Mutations in a minibinder designed against a Bacillales TetR family regulator

Target, a TetR family transcriptional regulator or one domain of it: MNKSLKNSDKIKETRSRLITKLLPYLRKNGLQSVRMDEIARVTEVSRATLYKYFSTKEEIIGYIVEGFVEYMNEQTASSSLESEESFGIRFQQMFEQSVSLIVYFTEVFLKDLETSYPEWHSRFTEGMQQREEQILAYYQEGIRRGLFHDLNGKILIMQDELLRGMLNVKYLMTNQLTVEQVLTDYYQLKKIQLFKADKLSAIDDALMKPRIEHLTHKVTGSLF

Starting binder, 85 residues: RRRRSLSAEEFMKEIYRALFGGDADDDDAELLYRAIFADPDDPDFDDDAEETRELLKELLSGSGSDPDDIRRRIKAVFRRHRRRR

This is the structural model for those sequences.
């Protein structure tokens, strides 16, 4: 392997590790008042080390937004919809993406992005529009194939915003619910809403169990 | 220096009641408030607040121990905290 390519991979890996430590802090506190000194502290590196990887706060924000756009585009092209089972796999990917969007991109974060970094907000909005178009196409193809109930796709997308109110310390504690219960029950609700009863065998729920466990860990870590 | 609002105090009493079924002792409510809201860098975020937060995370995740056992362990932290004062 080329030495230059190995250095590029190491740089990308380190940038991503720093962002993983930073995102919970940004979700809670927003973007406006956060400074490079504070970012270095939160990511547990010196200022000198941070500047080796990111020259400015705006570069960090851009890296986060582009990472989100890449994550949303990880779904394969139409070839992933060749079988009934592939519709189940895509459903599970879309569910995980919806939970991740809610956890990482809070209302505070998005408002600050719009106010302080309008070009990056536009890039994020383009990614969201592209994802919406892909989801609506997925819904229409499943309806055409007789897999899905004929439901309004935009309403199904908006319904995921309910997770913001449910994945909340006050709501969970006062209703004696857990993150795992909310994710499991909401997954089952979405599944039976979308798939016709005789097509539920297209979904292998065993594949979703470890994903829900992983999502539970991520959500729980961001609650406080 | 601002104090907690009345709505924050009412919220904490509601949370305590949801967890344990009774009314909060003022010290217990204060520790619970710090466990939920204080930054880890805050001098008010002591070892008891940190332990309470980790137990709350375990309780809220749903993948941990028996919920009643977790509640008992939180109450033990509260009792230990009161004795130190």
């Amino acid at each position: 392997m080329n030495k230059s390519l190995k250095n590029s991979d190491k740089i990308k890996e380190t940038r991503s590790r720093l962002i993983t430590k930073l995102l919970p802090y940004l979700r809670k506190n927003g973007l406006q008042s956060v400074r490079m000194d504070e970012i270095a502290r939160v990511t547990e590196v010196s200022r000198a080390t941070l500047y080796k990887y990111f020259s400015t706060k705006e570069e960090i924000i851009g890296y986060i937004v582009e990472g989100f756009v890449e994550y949303m585009n990880e779904q394969t092209a139409s070839s992933s919809l060749e079988s009934e089972e592939s519709f189940g796999i895509r459903f599970q990917q879309m569910f995980e993406q919806s939970v991740s969007l809610i956890v990482y991109f809070t209302e505070v974060f998005l408002k600050d992005l719009e106010t302080s970094y309008p070009e990056w907000h536009s890039r994020f909005t383009e990614g969201m529009q592209q994802r919406e178009e892909q989801i609506l196409a997925y819904y229409q193809e499943g309806i055409r194939r007789g897999l899905f109930h004929d439901l309004n796709g935009k309403i199904l997308i908006m319904q995921d915003e309910l997770l913001r109110g449910m994945l909340n310390v006050k709501y969970l504690m006062t209703n004696q619910l857990t993150v795992e219960q909310v994710l499991t029950d909401y997954y089952q609700l979405k599944k039976i809403q979308l798939f016709k009863a005789d097509k539920l065998s297209a979904i292998d729920d065993a594949l979703m169990k470890p994903r829900i466990e992983h999502l539970t860990h991520k959500v729980t870590g961001s609650l406080f | 220096r601002r104090r907690r609002s009345l709505s924050a105090e009412e919220f904490m009493k509601e949370i305590y009641r949801a967890l344990f079924g009774g009314d909060a002792d003022d010290d217990d409510a204060e520790l619970l408030y710090r466990a939920i809201f204080a930054d880890p860098d805050d001098p008010d975020f002591d070892d008891d607040a940190e332990e309470t937060r980790e137990l709350l995370k375990e309780l809220l995740s749903g993948s941990g121990s028996d919920p009643d056992d977790i509640r008992r362990r939180i109450k033990a932290v509260f009792r230990r905290h009161r004795r130190r004062r």

The site lay mainly on target residues V169 to E180 and on the C-terminal residues T216, T220, L223 and F224, with Y25, K28, N29 and R41 also included. The binder approached it with helices 1, 2 and 3 and nearby loops. All structures and outcomes here were computed rather than measured, and remain unverified predictions. Each candidate was made from the running best, initially the starting binder, and compared with it.

The first candidate combined L56F in binder helix 3 with G62E and S63F in the following loop, and was predicted to bind much more weakly. Binder L56 had rested against target M173 and F224, G62 had grazed target T178 and E180, and S63 had formed a backbone hydrogen bond with E180. The model could not place the mutant reliably. Added bulk, or a new acid near target E180, may have interfered, but no single mutation could be blamed, and none was kept.

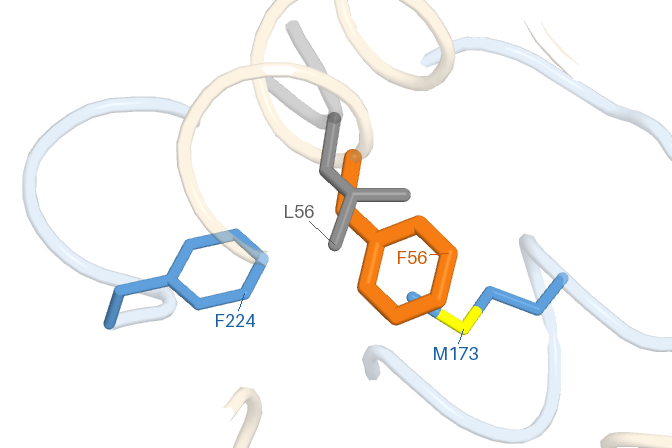
L56F beside target M173 and F224, with the old side chain in gray, the new one in orange and target residues in blue. In every panel, a dashed line is a polar contact in that particular model; the text follows the consensus of the predictions, so the two can differ.

L60E, in helix 3, was also predicted to bind far more weakly and was discarded. Binder L60 had nestled among target V169, L172, M173, L223 and F224, while its backbone hydrogen-bonded to that of target V179. No dependable bound arrangement emerged for the glutamate, plausibly because burying a charge in such a hydrophobic pocket is costly.

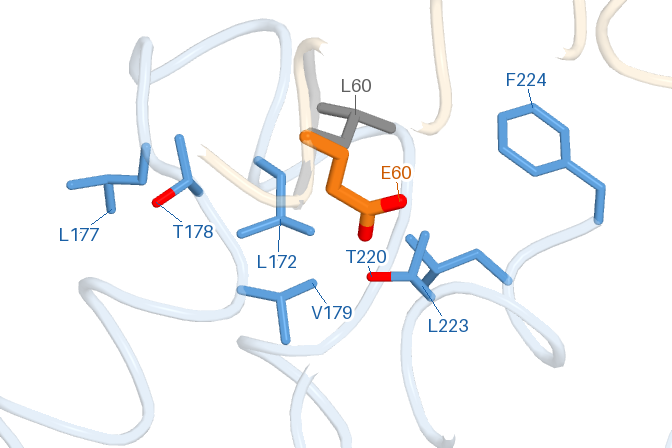
L60E laid onto the earlier design's pose, among target residues including L172, V179, L223 and F224.

With S61Q, at the next position in helix 3, predicted binding was essentially unchanged. Like the serine, the glutamine lay against target T220 and shared a backbone hydrogen bond with target E180. Its longer side chain added a hydrogen bond to target H217, perhaps too exposed to water to yield a net gain. The serine was retained.

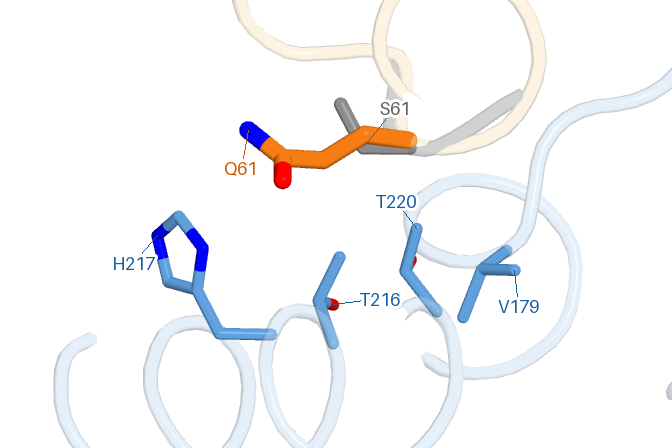
S61Q with target V179, T216, H217 and T220.

The candidate carrying R53Y, earlier in helix 3, was predicted to bind much more weakly and was dropped. Binder R53 had leaned on target F224, and the tyrosine variant gave no trustworthy complex. A rigid ring may have fitted where the flexible arginine had lain only poorly, though the contacts did not establish a cause.

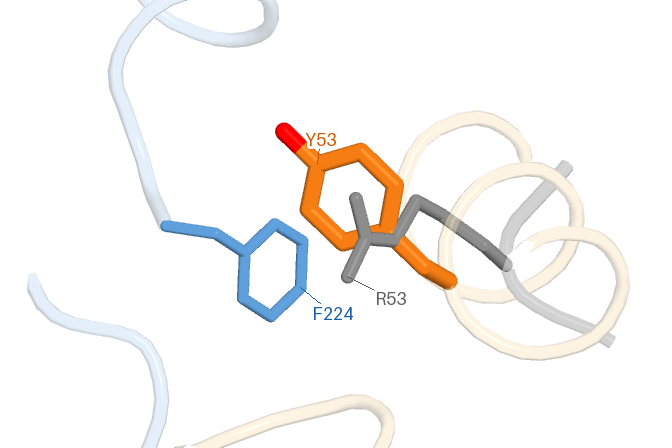
R53Y next to target F224.

L60I left predicted binding about the same. The isoleucine preserved the backbone bond to target V179 and the contacts with target V169, L172, M173 and F224, but not L223. Elsewhere, binder A18 gained contact with target T174, and binder I36 lost it with F224. The pocket apparently tolerated another branched aliphatic residue of equal size, and the leucine stayed.

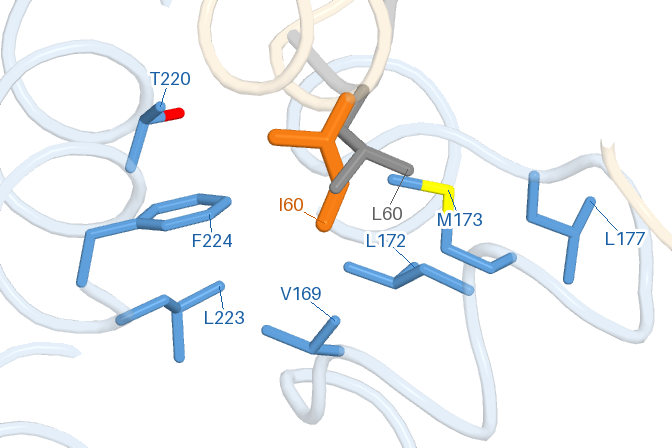
L60I among target residues including V169, L172, M173, L223 and F224.

E14D, in helix 1, likewise made no appreciable difference to predicted binding. Binder E14 had touched target T174, whereas the shorter aspartate formed a salt bridge with target K170. One interaction seemed to have been traded for another of similar worth, and the mutation was not adopted.

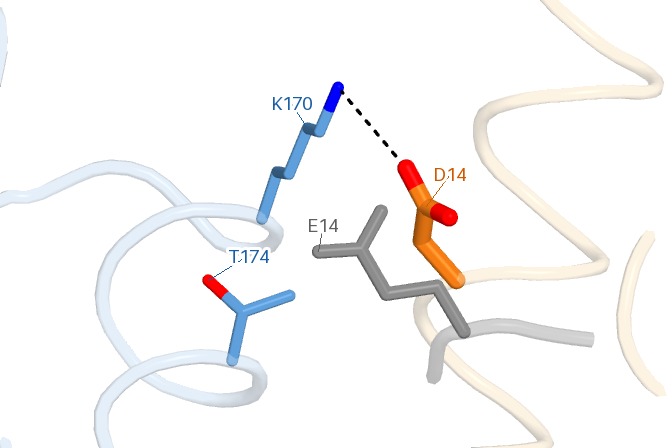
E14D with target K170 and T174.

The candidate with L19N, also in helix 1, was predicted to bind more tightly. Binder L19 had made no lasting contact with the target. The asparagine sat against target M173 and hydrogen-bonded to its backbone, and binder I36 came into contact with target V169. The amide probably helped by satisfying a main-chain polar group, which a leucine side chain cannot do. This candidate became the running best.

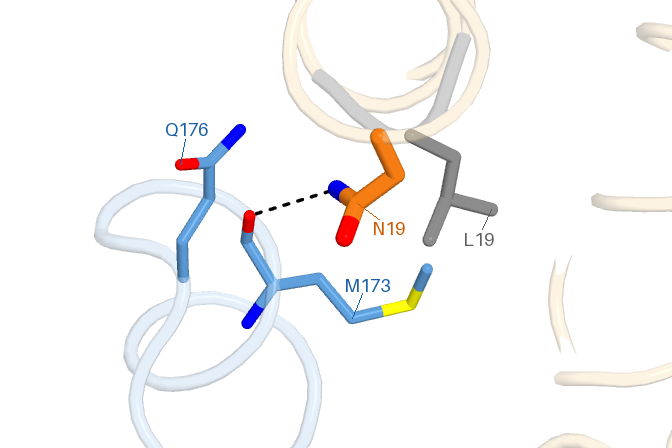
L19N near target M173 and Q176.

For L60F, the prediction was much weaker binding. In the running best, binder L60 contacted target V169, L172, M173 and L223 and held the backbone bond to V179. With phenylalanine, the binder's position became uncertain. Since isoleucine had been tolerated, the pocket seemed to demand a particular size and shape as well as hydrophobicity. The mutation was rejected.

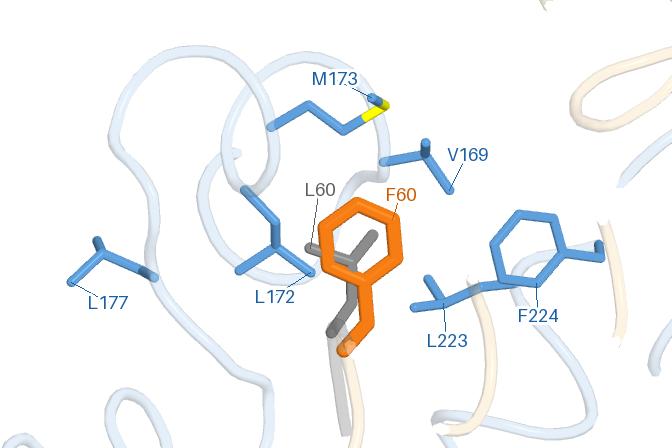
L60F surrounded by target V169, L172, M173, L177, L223 and F224.

I15F and N19S in helix 1, together with K57Q in helix 3, gave a candidate predicted to bind far more weakly. Binder I15 and N19 had both contacted target M173, with N19 also bonding to its backbone, and binder K57 had stretched along target T220 and F224. No reliable complex was obtained. The phenylalanine may have crowded M173, or the serine may have been too short for the hydrogen bond, but the three effects could not be separated. All three were left behind.

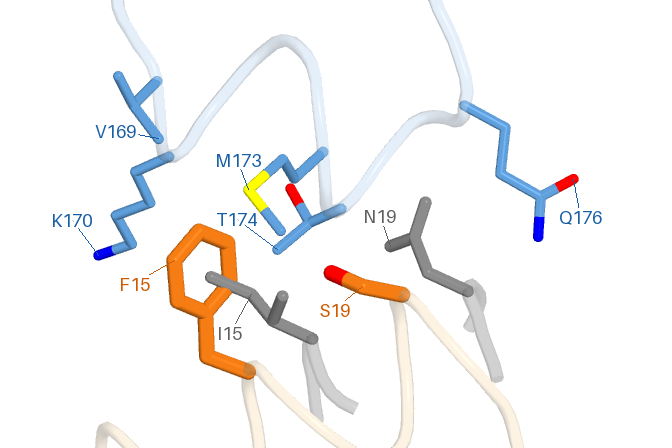
I15F and N19S facing target V169, K170, M173, T174 and Q176.

F11D, in helix 1, was predicted to make the binder bind more tightly. Binder F11 had simply lain against target K170; the aspartate maintained that contact and added a salt bridge. Binder E14 and A18 also picked up contacts with target T174. An acid probably complemented the lysine better than a ring did. Unlike E14D, this mutation supplied an additional negative charge, which may explain why its salt bridge came with a gain. It joined L19N in the running best.

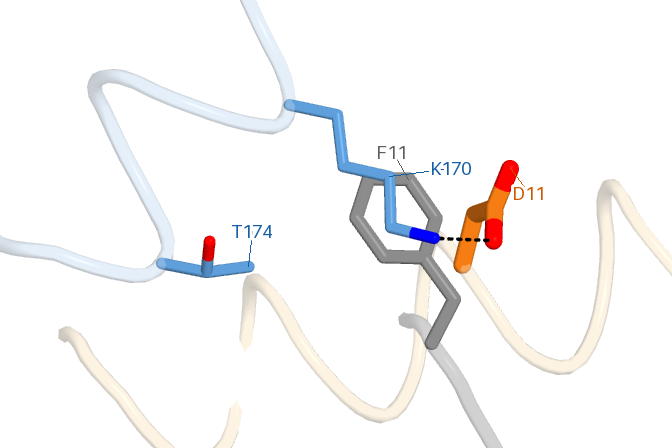
F11D beside target K170 and T174.

L56F, now made alone, was predicted to bind more weakly. Binder L56 had bridged target M173 and F224, but the phenylalanine reached only M173. Binder N19 also lost its close fit against M173, and binder I36 and L60 both lost target V169, suggesting that the larger ring disturbed its neighbors. It may therefore have contributed to the first candidate's decline, although the background differed. The leucine was kept.

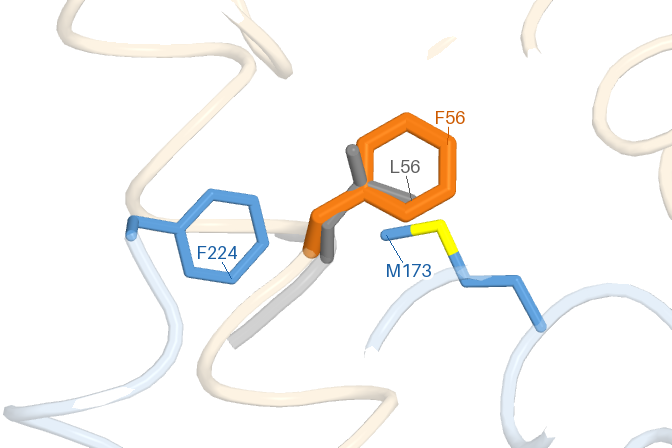
L56F with target M173 and F224.

A candidate combining A18V in helix 1 with L60Y and S61L in helix 3 was predicted to bind much more weakly. Binder V18 retained the alanine's backbone hydrogen bond to target Q176, but rested on Q176 instead of T174. Binder Y60 touched target M173 and T178, giving up V169, L172 and F224, while L61 spread over target T216, H217 and T220. Both backbone bonds to target V179 and E180 disappeared. Binder I36 gained target F224, and N19 loosened against M173. A ring ill suited to the pocket would agree with L60F, but the tyrosine was not tested alone. The running best was unchanged.

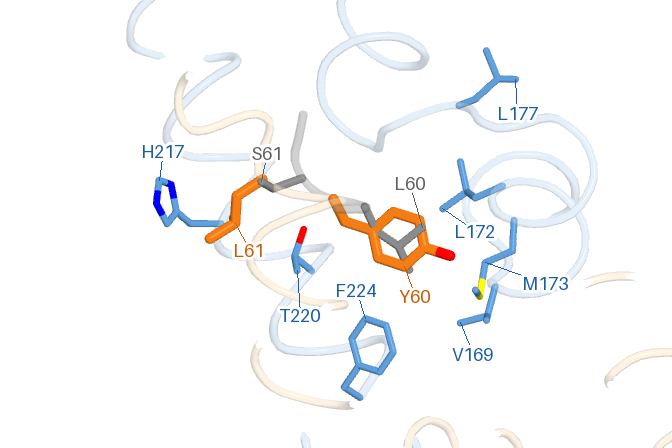
L60Y and S61L with target residues including V169, L172, M173, H217, T220 and F224.

Weaker binding was predicted for L60M, which was set aside. The methionine reproduced the leucine's contacts with target V169, L172, M173 and F224 and its backbone bond to V179, and binder L59 gained contact with M173. The contacts thus did not explain the decline. Possibly the flexible, unbranched chain filled the pocket less snugly than leucine or isoleucine.

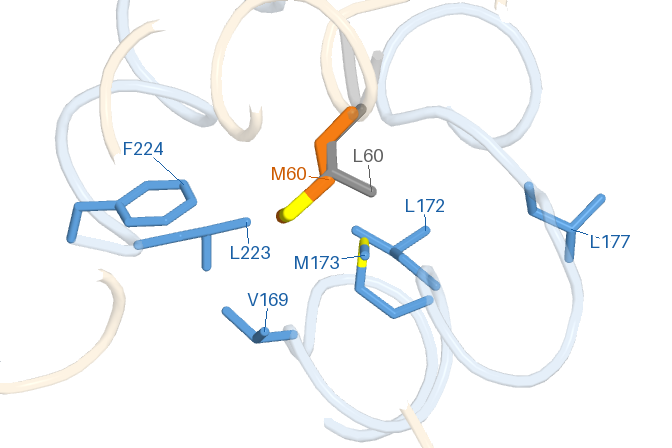
L60M among target V169, L172, M173, L177, L223 and F224.

A29M and R34I in helix 2, made with R71K in helix 4, produced a candidate predicted to bind more tightly. Binder positions 29 and 34 had no persistent target contact before or after. Binder R71 had only brushed target Q176, whereas the lysine hydrogen-bonded to it; meanwhile, binder L60 lost contact with target L172. The new bond offered a plausible explanation, but the helix 2 mutations could have acted through the binder's fold, so none could be credited alone. All three entered the running best.

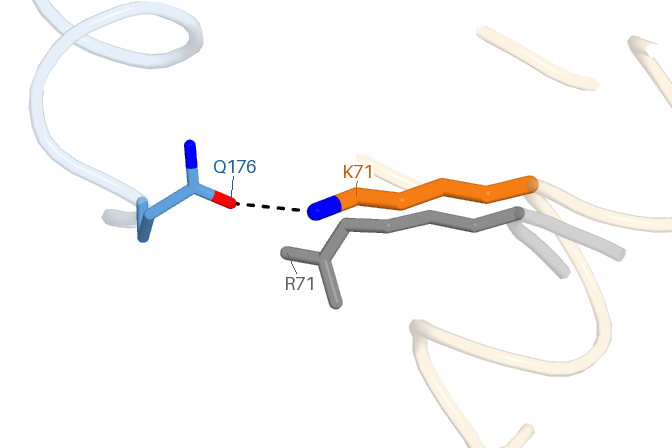
R71K next to target Q176.

S63R, in the loop after helix 3, was predicted to bind about as tightly as the running best. Binder S63 had by then only a marginal contact with target E180, and the arginine lay against target T216 instead. This peripheral contact apparently added little, and the serine remained.

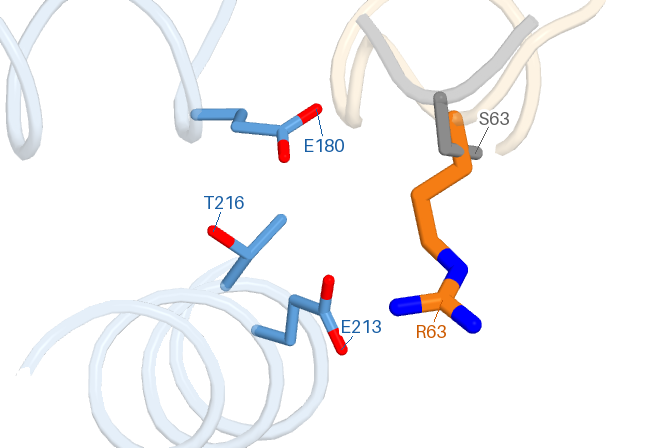
S63R near target E180, E213 and T216.

The best design overall carried F11D, L19N, A29M, R34I and R71K. It was predicted to bind much more tightly than the starting binder, with a confidently modelled interface.

Final binder: RRRRSLSAEEDMKEIYRANFGGDADDDDMELLYIAIFADPDDPDFDDDAEETRELLKELLSGSGSDPDDIKRRIKAVFRRHRRRR

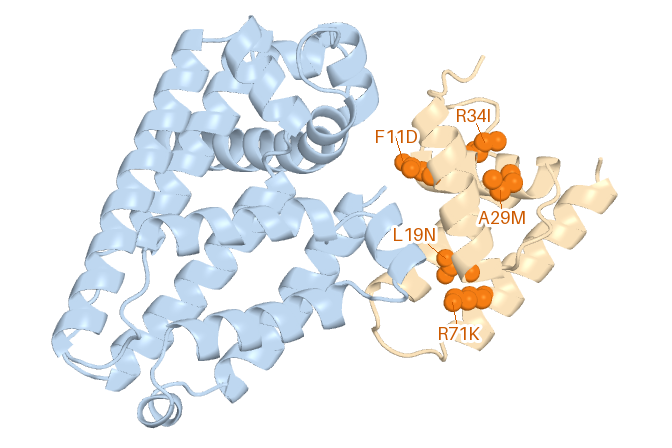
The whole final complex, with the target in pale blue, the binder in pale orange and side chains that differ from the start as orange spheres.

Overall, the predictions favored an aliphatic center on the target surface formed by V169, M173, L223 and F224. Binder position 60 called for leucine or isoleucine and position 56 for leucine, supported by I15 and I36. Binder R53 and K57 lay along target F224, and the backbones of binder residues 60 and 61 paired with target V179 and E180. Around this center, the predictions favored polar partners: aspartate at binder position 11 for target K170, asparagine at 19 for the backbone of target M173 and, less certainly, lysine at 71 for target Q176. Binder D39 and D41 formed salt bridges with target K28 and R41, respectively, but were never varied. Either acid served at binder position 14, and the new side-chain contacts from Q61 and R63 brought no clear benefit. The predictions argued against glutamate or methionine at binder position 60, and against the aromatic rings tried at 53, 56 and 60.